The target is the bacteriocin fulvocin C-related protein of Xanthomarina gelatinilytica.

Target sequence: MKKILILILVTAFHFSCENSDIEIDNYEQEQIENVLALEGQNQRDAYVLLDNKLKYKLWFDKLNYTKSNLSVEQANAVDKLLTIIEPNFFEFENSKNSKYINRIEDWMLLAKKTFNKKEFILTFVTINNQRVDYDGGCACNRSEDYCWFSDCESSSCNSSYTGCGLLWNSTCNGECV

Starting antibody Fv, numbered sequentially along each chain: VH: EVQLQQSGAELVRPGASVKLSCTGSGFFEWQTLVHWVKQRPEQGLEWIGRINSEKNKTKYDPKFQGKATMTADTSSNTAYLQLSSLTSEDTAVYYCARRFSSFRLYWGQGTTLTVSS VL: DIVMTQSQKFMSTSVGDRVSVTCKASQNIGNFLAWYQQKPGQSPKALIYSATIRASGVPDRFTGSGSGTDFTLTISNVQSEDLAEYFCQQDYKHYLTFGAGTKLELK

Here is the predicted structure of the unmutated complex.
């Protein structure tokens, strides 16, 4: 019994690493660090240019680092999200991400039981735990309204391709008003 | 599963007022838009309005201005719909609906209001 | 302001058939459209959201299509439990309007 359980656990850990850390080279790491050093719209524009592997790596590292400041229930919610996402998660924006969207919706119900809105935004909707402010462009997604103080409304603002919503995987198409 | 708990059925006289409730049990308080919807027999669904529960911002369909008043208590995650000067046309099932996720609405079980003399 | 029109109030069908329910918006609403099923005495059940995304637990025979102003719910291989009312709902700019509904009946 215990020997079989140990083999299963070792095998499970070994075969479950598709949602674990991925290797990147020094050039790829530099690309991520350059994004993290920017602010505001420039940071979003640079993030959008990362390939899916690097978007995944950026969020994987941010979420794992952040867990040390979370409650046990909050850390468990982060771990659950990490079992869902992978580099291909970033191939389609959230509203069109049919492979993942139902698992994400189910996860969202768990997360909203364990994070208040501000905690959720800082953890899953910023890449560096800073509230995003900017002018002249869209700052939110209409379907994923994570405005800090107001509602996300459609606007004539200049849309970005992504950089809004959960894990910055939604188009920025509205303003917080 | 998301559970929206609405208050029980009401039987009231014309001219009275009633206050219906909708609670999202088991969740942290979140800024959400809570919608109220009326459904009469053989009639479609009619949007009454929405309330942003955190900011107490409301928007009503003009048809319900003066008839309906929406309020919310963020500490208990409860939204309220008050209907005043009741008439037989207010006899309906009233639903609350809200987002706990980004893309779909979750509906309460409905509250039946009967206005009868 | 945004009027949702379902021109067919009733549709007769047989088990195994393919049925299409249509919905037209009075202005471009992108993909901010949902389809609901409602049976007597029950609250609305979400079938499709974001115009094309099937809700969890909804059978594959339900398919949403369209964007902008013209939307379709298709039910392939209709089953007896699919006899219900179907309506569309928009939430562009966070207010809701609903189609009048289409009741699916067996011949």
């Amino acid at each position: 019994m215990k020997k079989i359980l140990i083999l299963i656990l070792v095998t499970a850990f070994h075969f479950s690493c598709e949602n674990s850390d991925i290797e990147i080279d020094n050039y790829e790491q530099e690309q991520i660090e350059n994004v993290l050093a920017l602010e505001g719209q420039n940071q979003r524009d640079a993030y959008v240019l990362l390939d899916n592997k690097l978007k995944y790596k950026l969020w994987f590292d941010k979420l794992n680092y952040t867990k040390s400041n979370l409650s046990v229930e909050q850390a468990n919610a982060v771990d659950k999200l990490l079992t869902i996402i992978e580099p291909n998660f970033f191939e389609f924006e959230n509203s069109k991400n049919s492979k993942y969207i139902n698992r994400i919706e189910d996860w969202m119900l768990l997360a909203k039981k364990t994070f208040n809105k501000k905690e959720f935004i800082l953890t899953f909707v910023t890449i560096n735990n800073q509230r995003v402010d900017y002018d002249g462009g869209c700052a939110c997604n209409r379907s994923e309204d994570y405005c800090w103080f107001s509602d996300c409304e459609s606007s004539s603002c200049n849309s970005s391709y992504t950089g809004c919503g959960l894990l910055w995987n939604s188009t920025c198409n509205g303003e917080c008003v | 599963e998301v559970q929206l708990q609405q208050s029980g059925a009401e039987l009231v006289r014309p001219g009275a007022s009633v206050k219906l409730s909708c609670t999202g049990s088991g969740f942290f308080e979140w800024q959400t838009l809570v919608h109220w919807v009326k459904q009469r027999p053989e009639q479609g669904l009619e949007w009454i309005g929405r309330i942003n529960s955190e900011k107490n911002k409301t928007k009503y369909d003009p048809k319900f201005q003066g008839k309906a008043t929406m309020t919310a208590d963020t500490s208990s995650n409860t939204a309220y719909l008050q209907l005043s000067s009741l008439t037989s046309e207010d006899t309906a099932v009233y639903y609350c609906a809200r987002r706990f996720s980004s893309f779909r609405l979750y509906w309460g079980q409905g509250t039946t209001l009967t206005v009868s003399s | 302001d945004i009027v949702m029109t379902q021109s067919q109030k009733f549709m007769s069908t047989s088990v195994g058939d393919r049925v299409s329910v249509t919905c037209k918006a009075s202005q471009n609403i992108g993909n901010f459209l949902a389809w609901y099923q409602q049976k007597p005495g029950q609250s609305p059940k979400a079938l499709i959201y974001s115009a094309t995304i099937r809700a969890s637990g909804v059978p594959d025979r339900f398919t949403g299509s369209g964007s902008g102003t013209d939307f379709t719910l298709t039910i392939s291989n209709v089953q007896s439990e699919d006899l219900a009312e179907y309506f569309c709902q928009q939430d562009y700019k966070h207010y809701l309007t609903f189609g009048a509904g289409t009741k699916l009946e067996l011949k």

Every structure and outcome here reflects how a prediction model saw the interface, and none was measured in a laboratory.

The first mutant combined heavy Phe28→Gly, Trp30→Tyr and Lys57→Arg, and was predicted to be deleterious. It removed one aromatic ring from CDR-H1, shrank another and kept a positive charge in CDR-H2. Neither it nor the starting design could be placed reliably on the target, so no contacts explained the result. The starting design remained the parent.

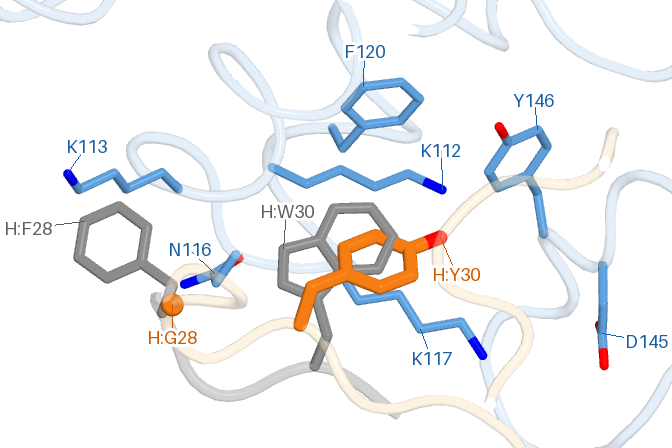
Heavy Phe28→Gly and Trp30→Tyr near target Lys112, Lys117 and Phe120, with old side chains in gray, new ones in orange and target residues in blue. These views use one predicted model apiece and draw its polar contacts as dashes; a bond that most other predictions lack is treated as absent in the text.

Heavy Phe28→Glu with Trp30→Asp was predicted to weaken binding. Two CDR-H1 aromatics became acids, but again there was no trustworthy pose to interpret, and the parent was kept.

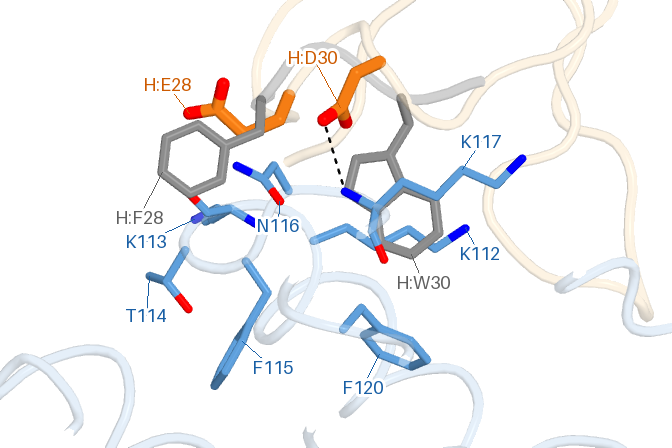
Heavy Phe28→Glu and Trp30→Asp beside target Lys112, Asn116, Lys117 and Phe120.

Heavy Phe28→Ala with light Tyr92→Asn was predicted to be beneficial. A well-defined complex emerged, in which heavy Ala28 rested against target Lys112 and light Asn92, in CDR-L3, made a backbone hydrogen bond to target Arg142. Removing a bulky ring may have let either loop settle, though the two effects could not be separated. This mutant became the parent.

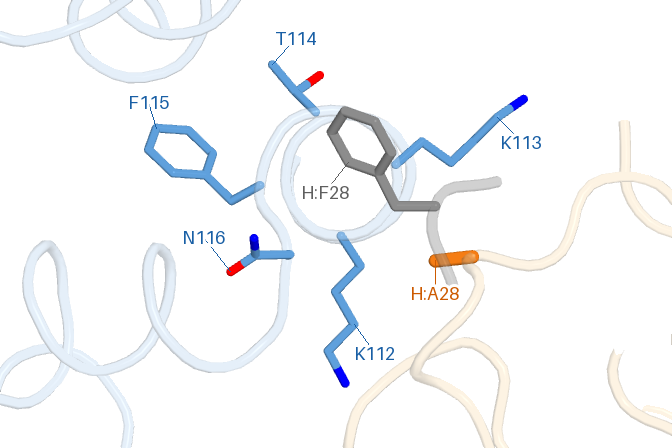
Heavy Phe28→Ala alongside target Lys112 through Asn116.

Pairing heavy Asn52→His with Ser101→Tyr was predicted to be deleterious. In the parent, heavy Asn52 in CDR-H2 hydrogen-bonded to target Asp151, and heavy Ser101 in CDR-H3 to target Glu105. Rings in place of these small donors may have disrupted either bond, and the mutant's placement became uncertain.

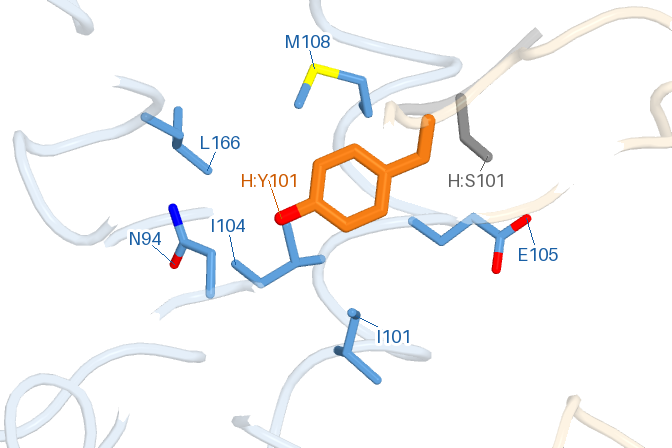
Heavy Ser101→Tyr among target Ile101, Ile104, Glu105 and Met108.

Heavy Ser102→Thr, together with light Phe32→Thr and Tyr49→Gln, was predicted to weaken binding. Heavy Ser102 had touched target Glu144 and made a backbone hydrogen bond to target Glu105, while light Phe32 only grazed the surface. Light Tyr49, a framework residue, had leaned on target Ile101 and hydrogen-bonded to target Asn102. Losing its ring was one plausible cost, but no clear pose remained to show it.

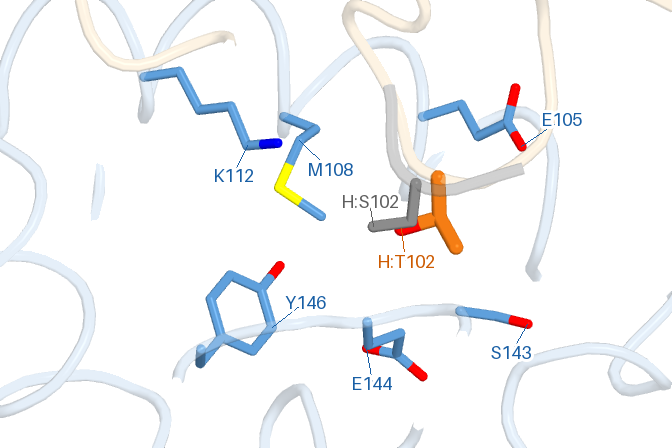
Heavy Ser102→Thr near target Glu105, Ser143 and Glu144.

The mutant carrying heavy Phe103→Gly and light Asn92→Tyr was predicted to be strongly deleterious. Heavy Phe103 in CDR-H3 had spread across target Asn94, Ser95, Ile101, Glu105, Ser143 and Glu144, a surface glycine could not cover. The light mutation also restored the original ring at the position that had bonded to target Arg142. Either could have unsettled the complex.

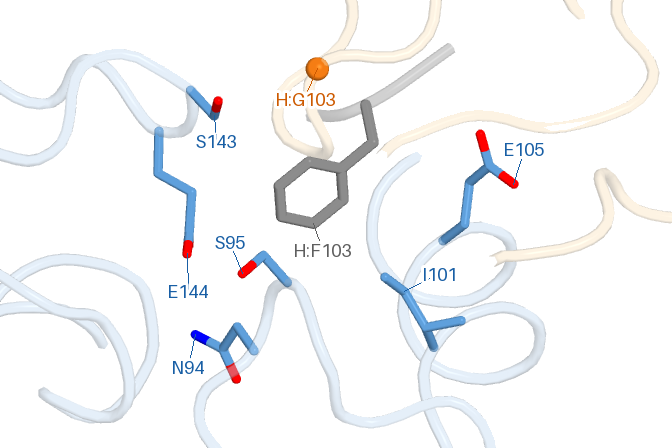
Heavy Phe103→Gly with target Asn94, Ile101, Glu105 and Glu144.

Heavy Phe103→Asn plus light Tyr49→Leu was predicted to weaken binding. Both original aromatics had contacted target Ile101, and without them the antibody had no dependable orientation. The smaller replacements probably covered this hydrophobic spot less well.

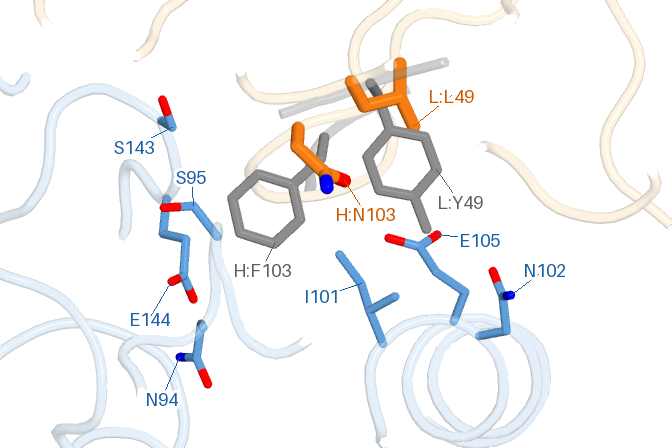
Heavy Phe103→Asn and light Tyr49→Leu around target Ile101, Asn102 and Glu105.

For heavy Ser102→Lys with light Ile53→Arg and Arg54→Lys, the prediction was greatly weakened binding. In CDR-L2, light Ile53 had lain against target Ser98 and Ile101, and light Arg54 had made a backbone hydrogen bond to target Asn102. Long, charged side chains may have fitted poorly at light 53 and heavy 102, despite the acids near the latter, but the pose was too uncertain to tell.

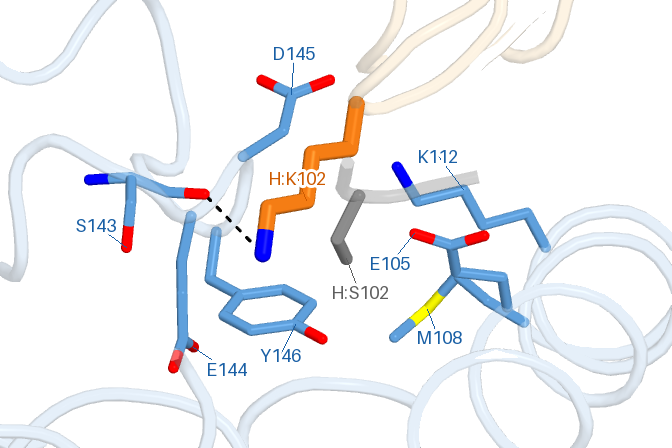
Heavy Ser102→Lys beside target Glu105, Met108 and Glu144.

Heavy Ser101→Arg with light Ala55→Gly was predicted to be strongly deleterious. The serine that bonded to target Glu105 was gone, and no convincing complex formed. Light Ala55 had only brushed target Asn102, making a poorly fitting arginine the likelier cause, although glycine could also have loosened CDR-L2.

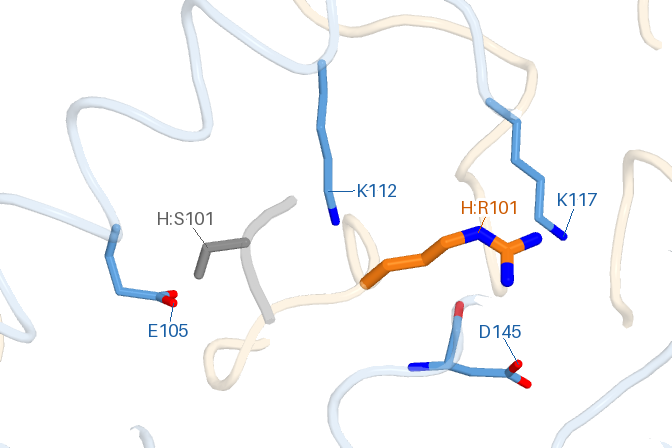
Heavy Ser101→Arg, laid onto the parent's pose, with target Glu105, Lys112 and Asp145.

Combining heavy Ala28→Ser and Phe103→Gly with light Asn31→Thr was predicted to weaken binding sharply. Heavy Ala28 had touched target Lys112, and light Asn31 in CDR-L1 had hydrogen-bonded to target Ser95 and touched target Lys96. Both mutants with heavy Gly103 lacked a reliable pose and fell far behind, suggesting that this parent depended on the ring.

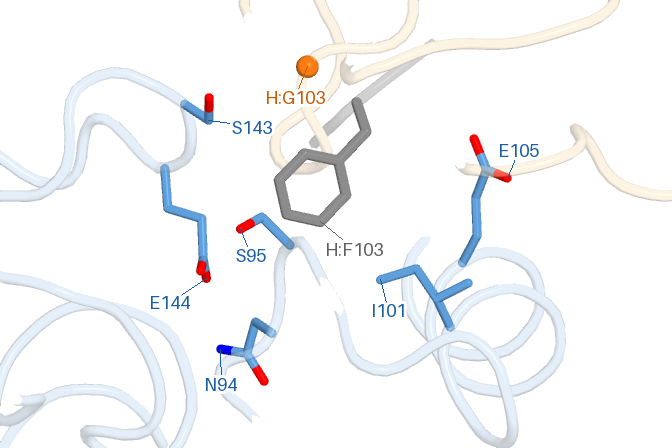
Heavy Phe103→Gly facing target Ser95, Ile101 and Ser143.

Heavy Gln31→Asp, Arg99→Asn and Ser101→Trp were together predicted to strengthen binding. Heavy Asp31 turned a simple contact with target Lys112 into a salt bridge. Where serine had reached only target Glu105, heavy Trp101 also met target Asn94, Ile101, Ile104, Met108 and Leu166, and hydrogen-bonded to target Glu144. It appeared to fill a largely hydrophobic patch; the earlier tyrosine may have been held back by its hydroxyl or its companion mutation.

Heavy 99 made no lasting contact in either form. Elsewhere, heavy Arg104 gained a salt bridge to target Glu105, while heavy Phe103 left that residue and light Asn31 eased away from target Lys96. All three mutations passed into the new parent.

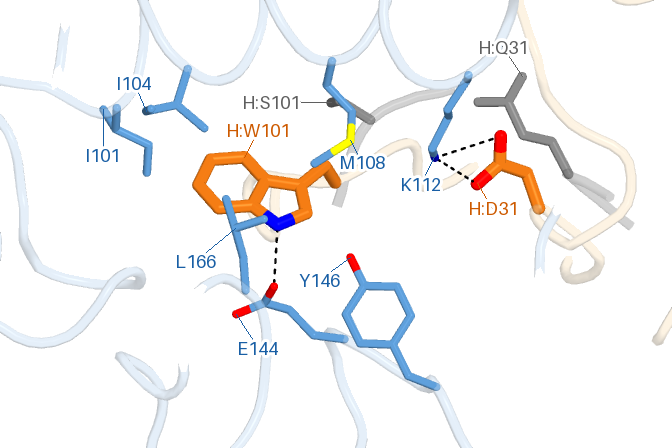
Heavy Ser101→Trp and Gln31→Asp with target Ile104, Met108, Lys112 and Glu144.

Heavy Phe100→Asp with light His94→Tyr was predicted to be strongly deleterious. Heavy Phe100 had lain along a target helix at Glu105, Met108, Leu109 and Lys112, and light His94 had hydrogen-bonded to the backbone of target Arg142. The mutant had no settled pose, plausibly because aspartate gave up nonpolar packing and brought a negative charge toward target Glu105.

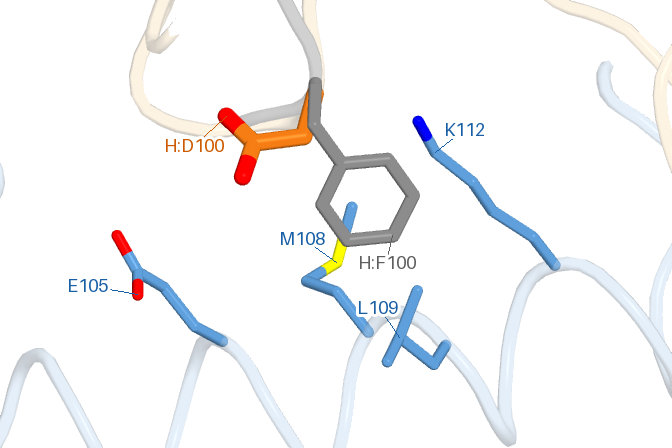
Heavy Phe100→Asp against target Glu105, Met108, Leu109 and Lys112.

Heavy Trp101→Phe with light Asn31→Asp was predicted to be neutral. Phenylalanine covered the same patch but could not hydrogen-bond to target Glu144, while light Asp31 gained a salt bridge to target Lys96. Heavy Arg104 lost its salt bridge, and light Tyr49 its contacts with target Ile101 and Asn102. Gains and losses may have cancelled, and the parent was unchanged.

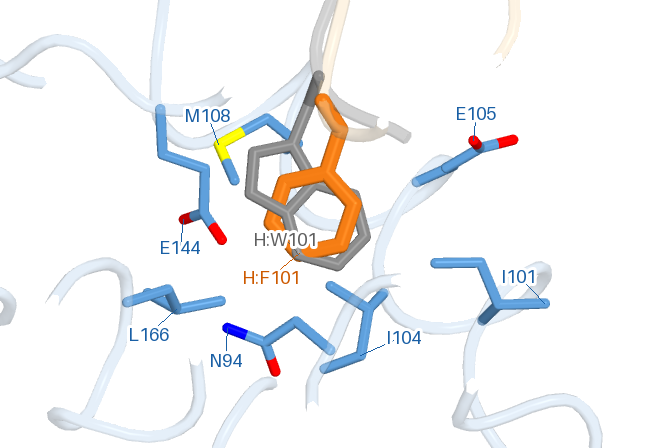
Heavy Trp101→Phe among target Ile101, Ile104, Met108 and Glu144.

Heavy Ser102→Leu with light His94→Glu was predicted to be beneficial. Heavy Ser102 had no persistent contact in this parent, whereas leucine nestled against target Asn94, Ser95, Ile101 and Glu144, taking over the first two from heavy Phe103. Its backbone also hydrogen-bonded to that of target Ser143. Light Glu94 gave up the bond to target Arg142 and sat near the like-charged target Glu153, though light Lys93 now touched that arginine. The leucine's packing probably outweighed the repulsion, and both mutations were carried forward.

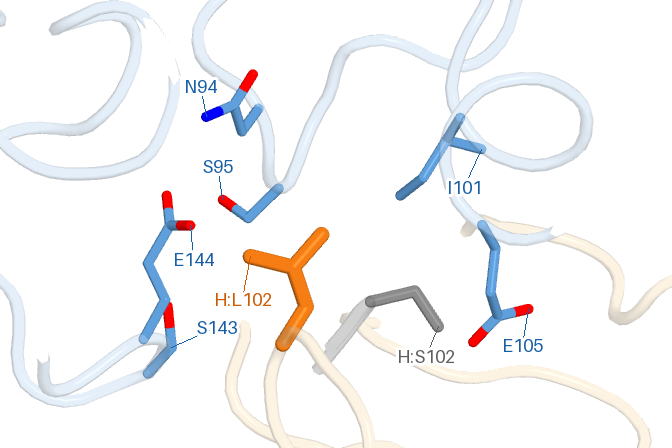
Heavy Ser102→Leu with target Asn94, Ser95, Ile101 and Glu144.

Heavy Asn99→Pro with light Asn31→Asp and Phe32→Leu was predicted to strengthen binding. Light Asp31 replaced a glancing contact with a salt bridge to target Lys96, this time with heavy Trp101 retained. Neither heavy Pro99 nor light Leu32 steadily engaged the target, so the salt bridge was the clearest explanation, although proline might have helped shape CDR-H3. This mutant became the parent.

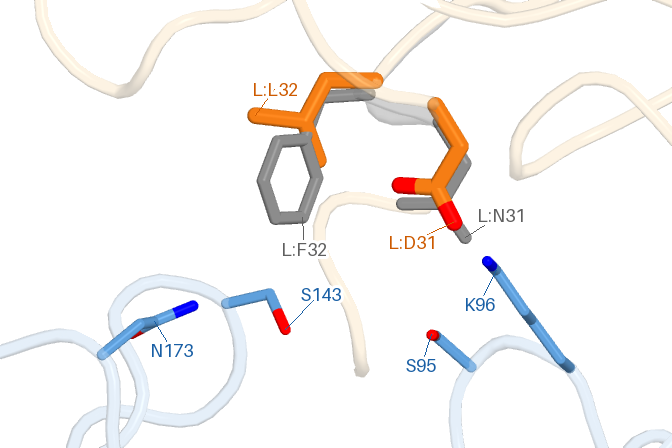
Light Asn31→Asp and Phe32→Leu near target Ser95, Lys96 and Asn173.

Heavy Trp101→Ser with Tyr106→Lys was predicted to be deleterious. Serine offered a hydrogen bond to target Glu105 in place of tryptophan's broad packing, and heavy Lys106 lost tyrosine's contact with that glutamate despite its opposite charge. The antibody shifted, with heavy Leu102 moving onto target Glu105 and Met108 as heavy Phe100 came away from them. The rings may therefore have helped hold CDR-H3 in position.

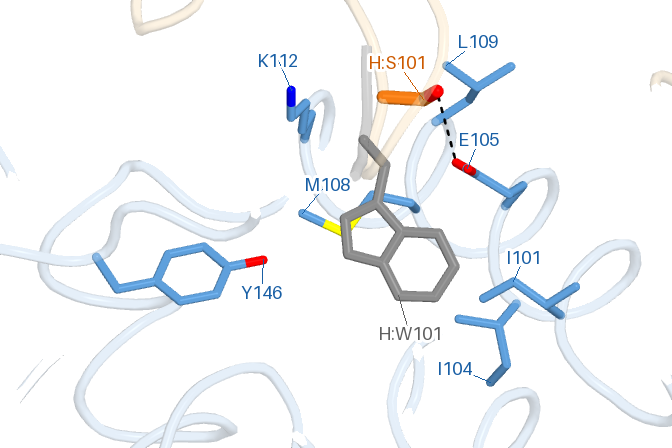
Heavy Trp101→Ser beside target Ile101, Ile104, Glu105 and Met108.

Heavy Trp30→Glu with light Asp31→Trp and Lys93→Phe was predicted to weaken binding greatly. Heavy Trp30 had covered target Lys112, Asn116, Lys117 and Phe120, whereas glutamate reached only target Lys117. Light Trp31 touched target Lys96 without a salt bridge, and light Phe93 added contact with target Ser143. Heavy Asp31 and Phe100 lost some hold on target Lys112, and heavy Lys55 approached the like-charged target Lys117. Losses on both chains probably added up, and the parent was retained.

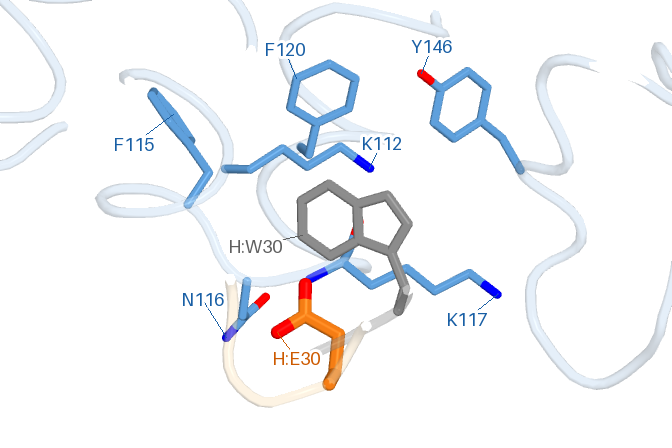
Heavy Trp30→Glu with target Lys112, Asn116, Lys117 and Phe120.

That parent was the best design overall, with a confidently modelled interface and far better predicted binding than the start. It carried heavy Phe28→Ala, Gln31→Asp, Arg99→Pro, Ser101→Trp and Ser102→Leu, and light Asn31→Asp, Phe32→Leu, Tyr92→Asn and His94→Glu.

Final sequence: VH: EVQLQQSGAELVRPGASVKLSCTGSGFAEWDTLVHWVKQRPEQGLEWIGRINSEKNKTKYDPKFQGKATMTADTSSNTAYLQLSSLTSEDTAVYYCARPFWLFRLYWGQGTTLTVSS VL: DIVMTQSQKFMSTSVGDRVSVTCKASQNIGDLLAWYQQKPGQSPKALIYSATIRASGVPDRFTGSGSGTDFTLTISNVQSEDLAEYFCQQDNKEYLTFGAGTKLELK

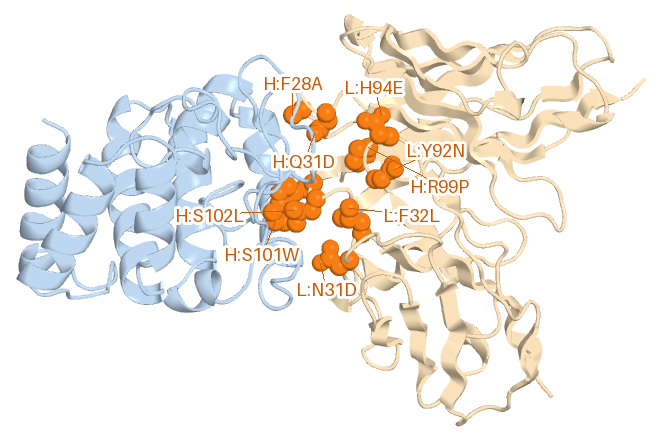
The whole final complex, with the target in pale blue, the antibody in pale orange and side chains that differ from the start as orange spheres.

The predictions favored a hydrophobic CDR-H3 against the target helix from Ile101 to Lys112 and its neighboring loops: phenylalanine at heavy 100 and 103, tryptophan (or perhaps phenylalanine) at heavy 101, and leucine at heavy 102. Heavy Trp30 and Tyr106 and light Ile53 extended the packing. Around this core, they favored matched charges, with heavy Asp31 facing target Lys112, light Asp31 facing target Lys96, heavy Arg104 facing target Glu105 and heavy Lys55 facing target Asp151. The smaller heavy Ala28 and light Asn92 jointly accompanied the first defined pose.

The predictions disfavored mutants that put charges at heavy 100 to 102 or light 53, or removed the rings at heavy 30, heavy 103 or light 49. Because every mutant carried several mutations, each preference for a single position remained an inference.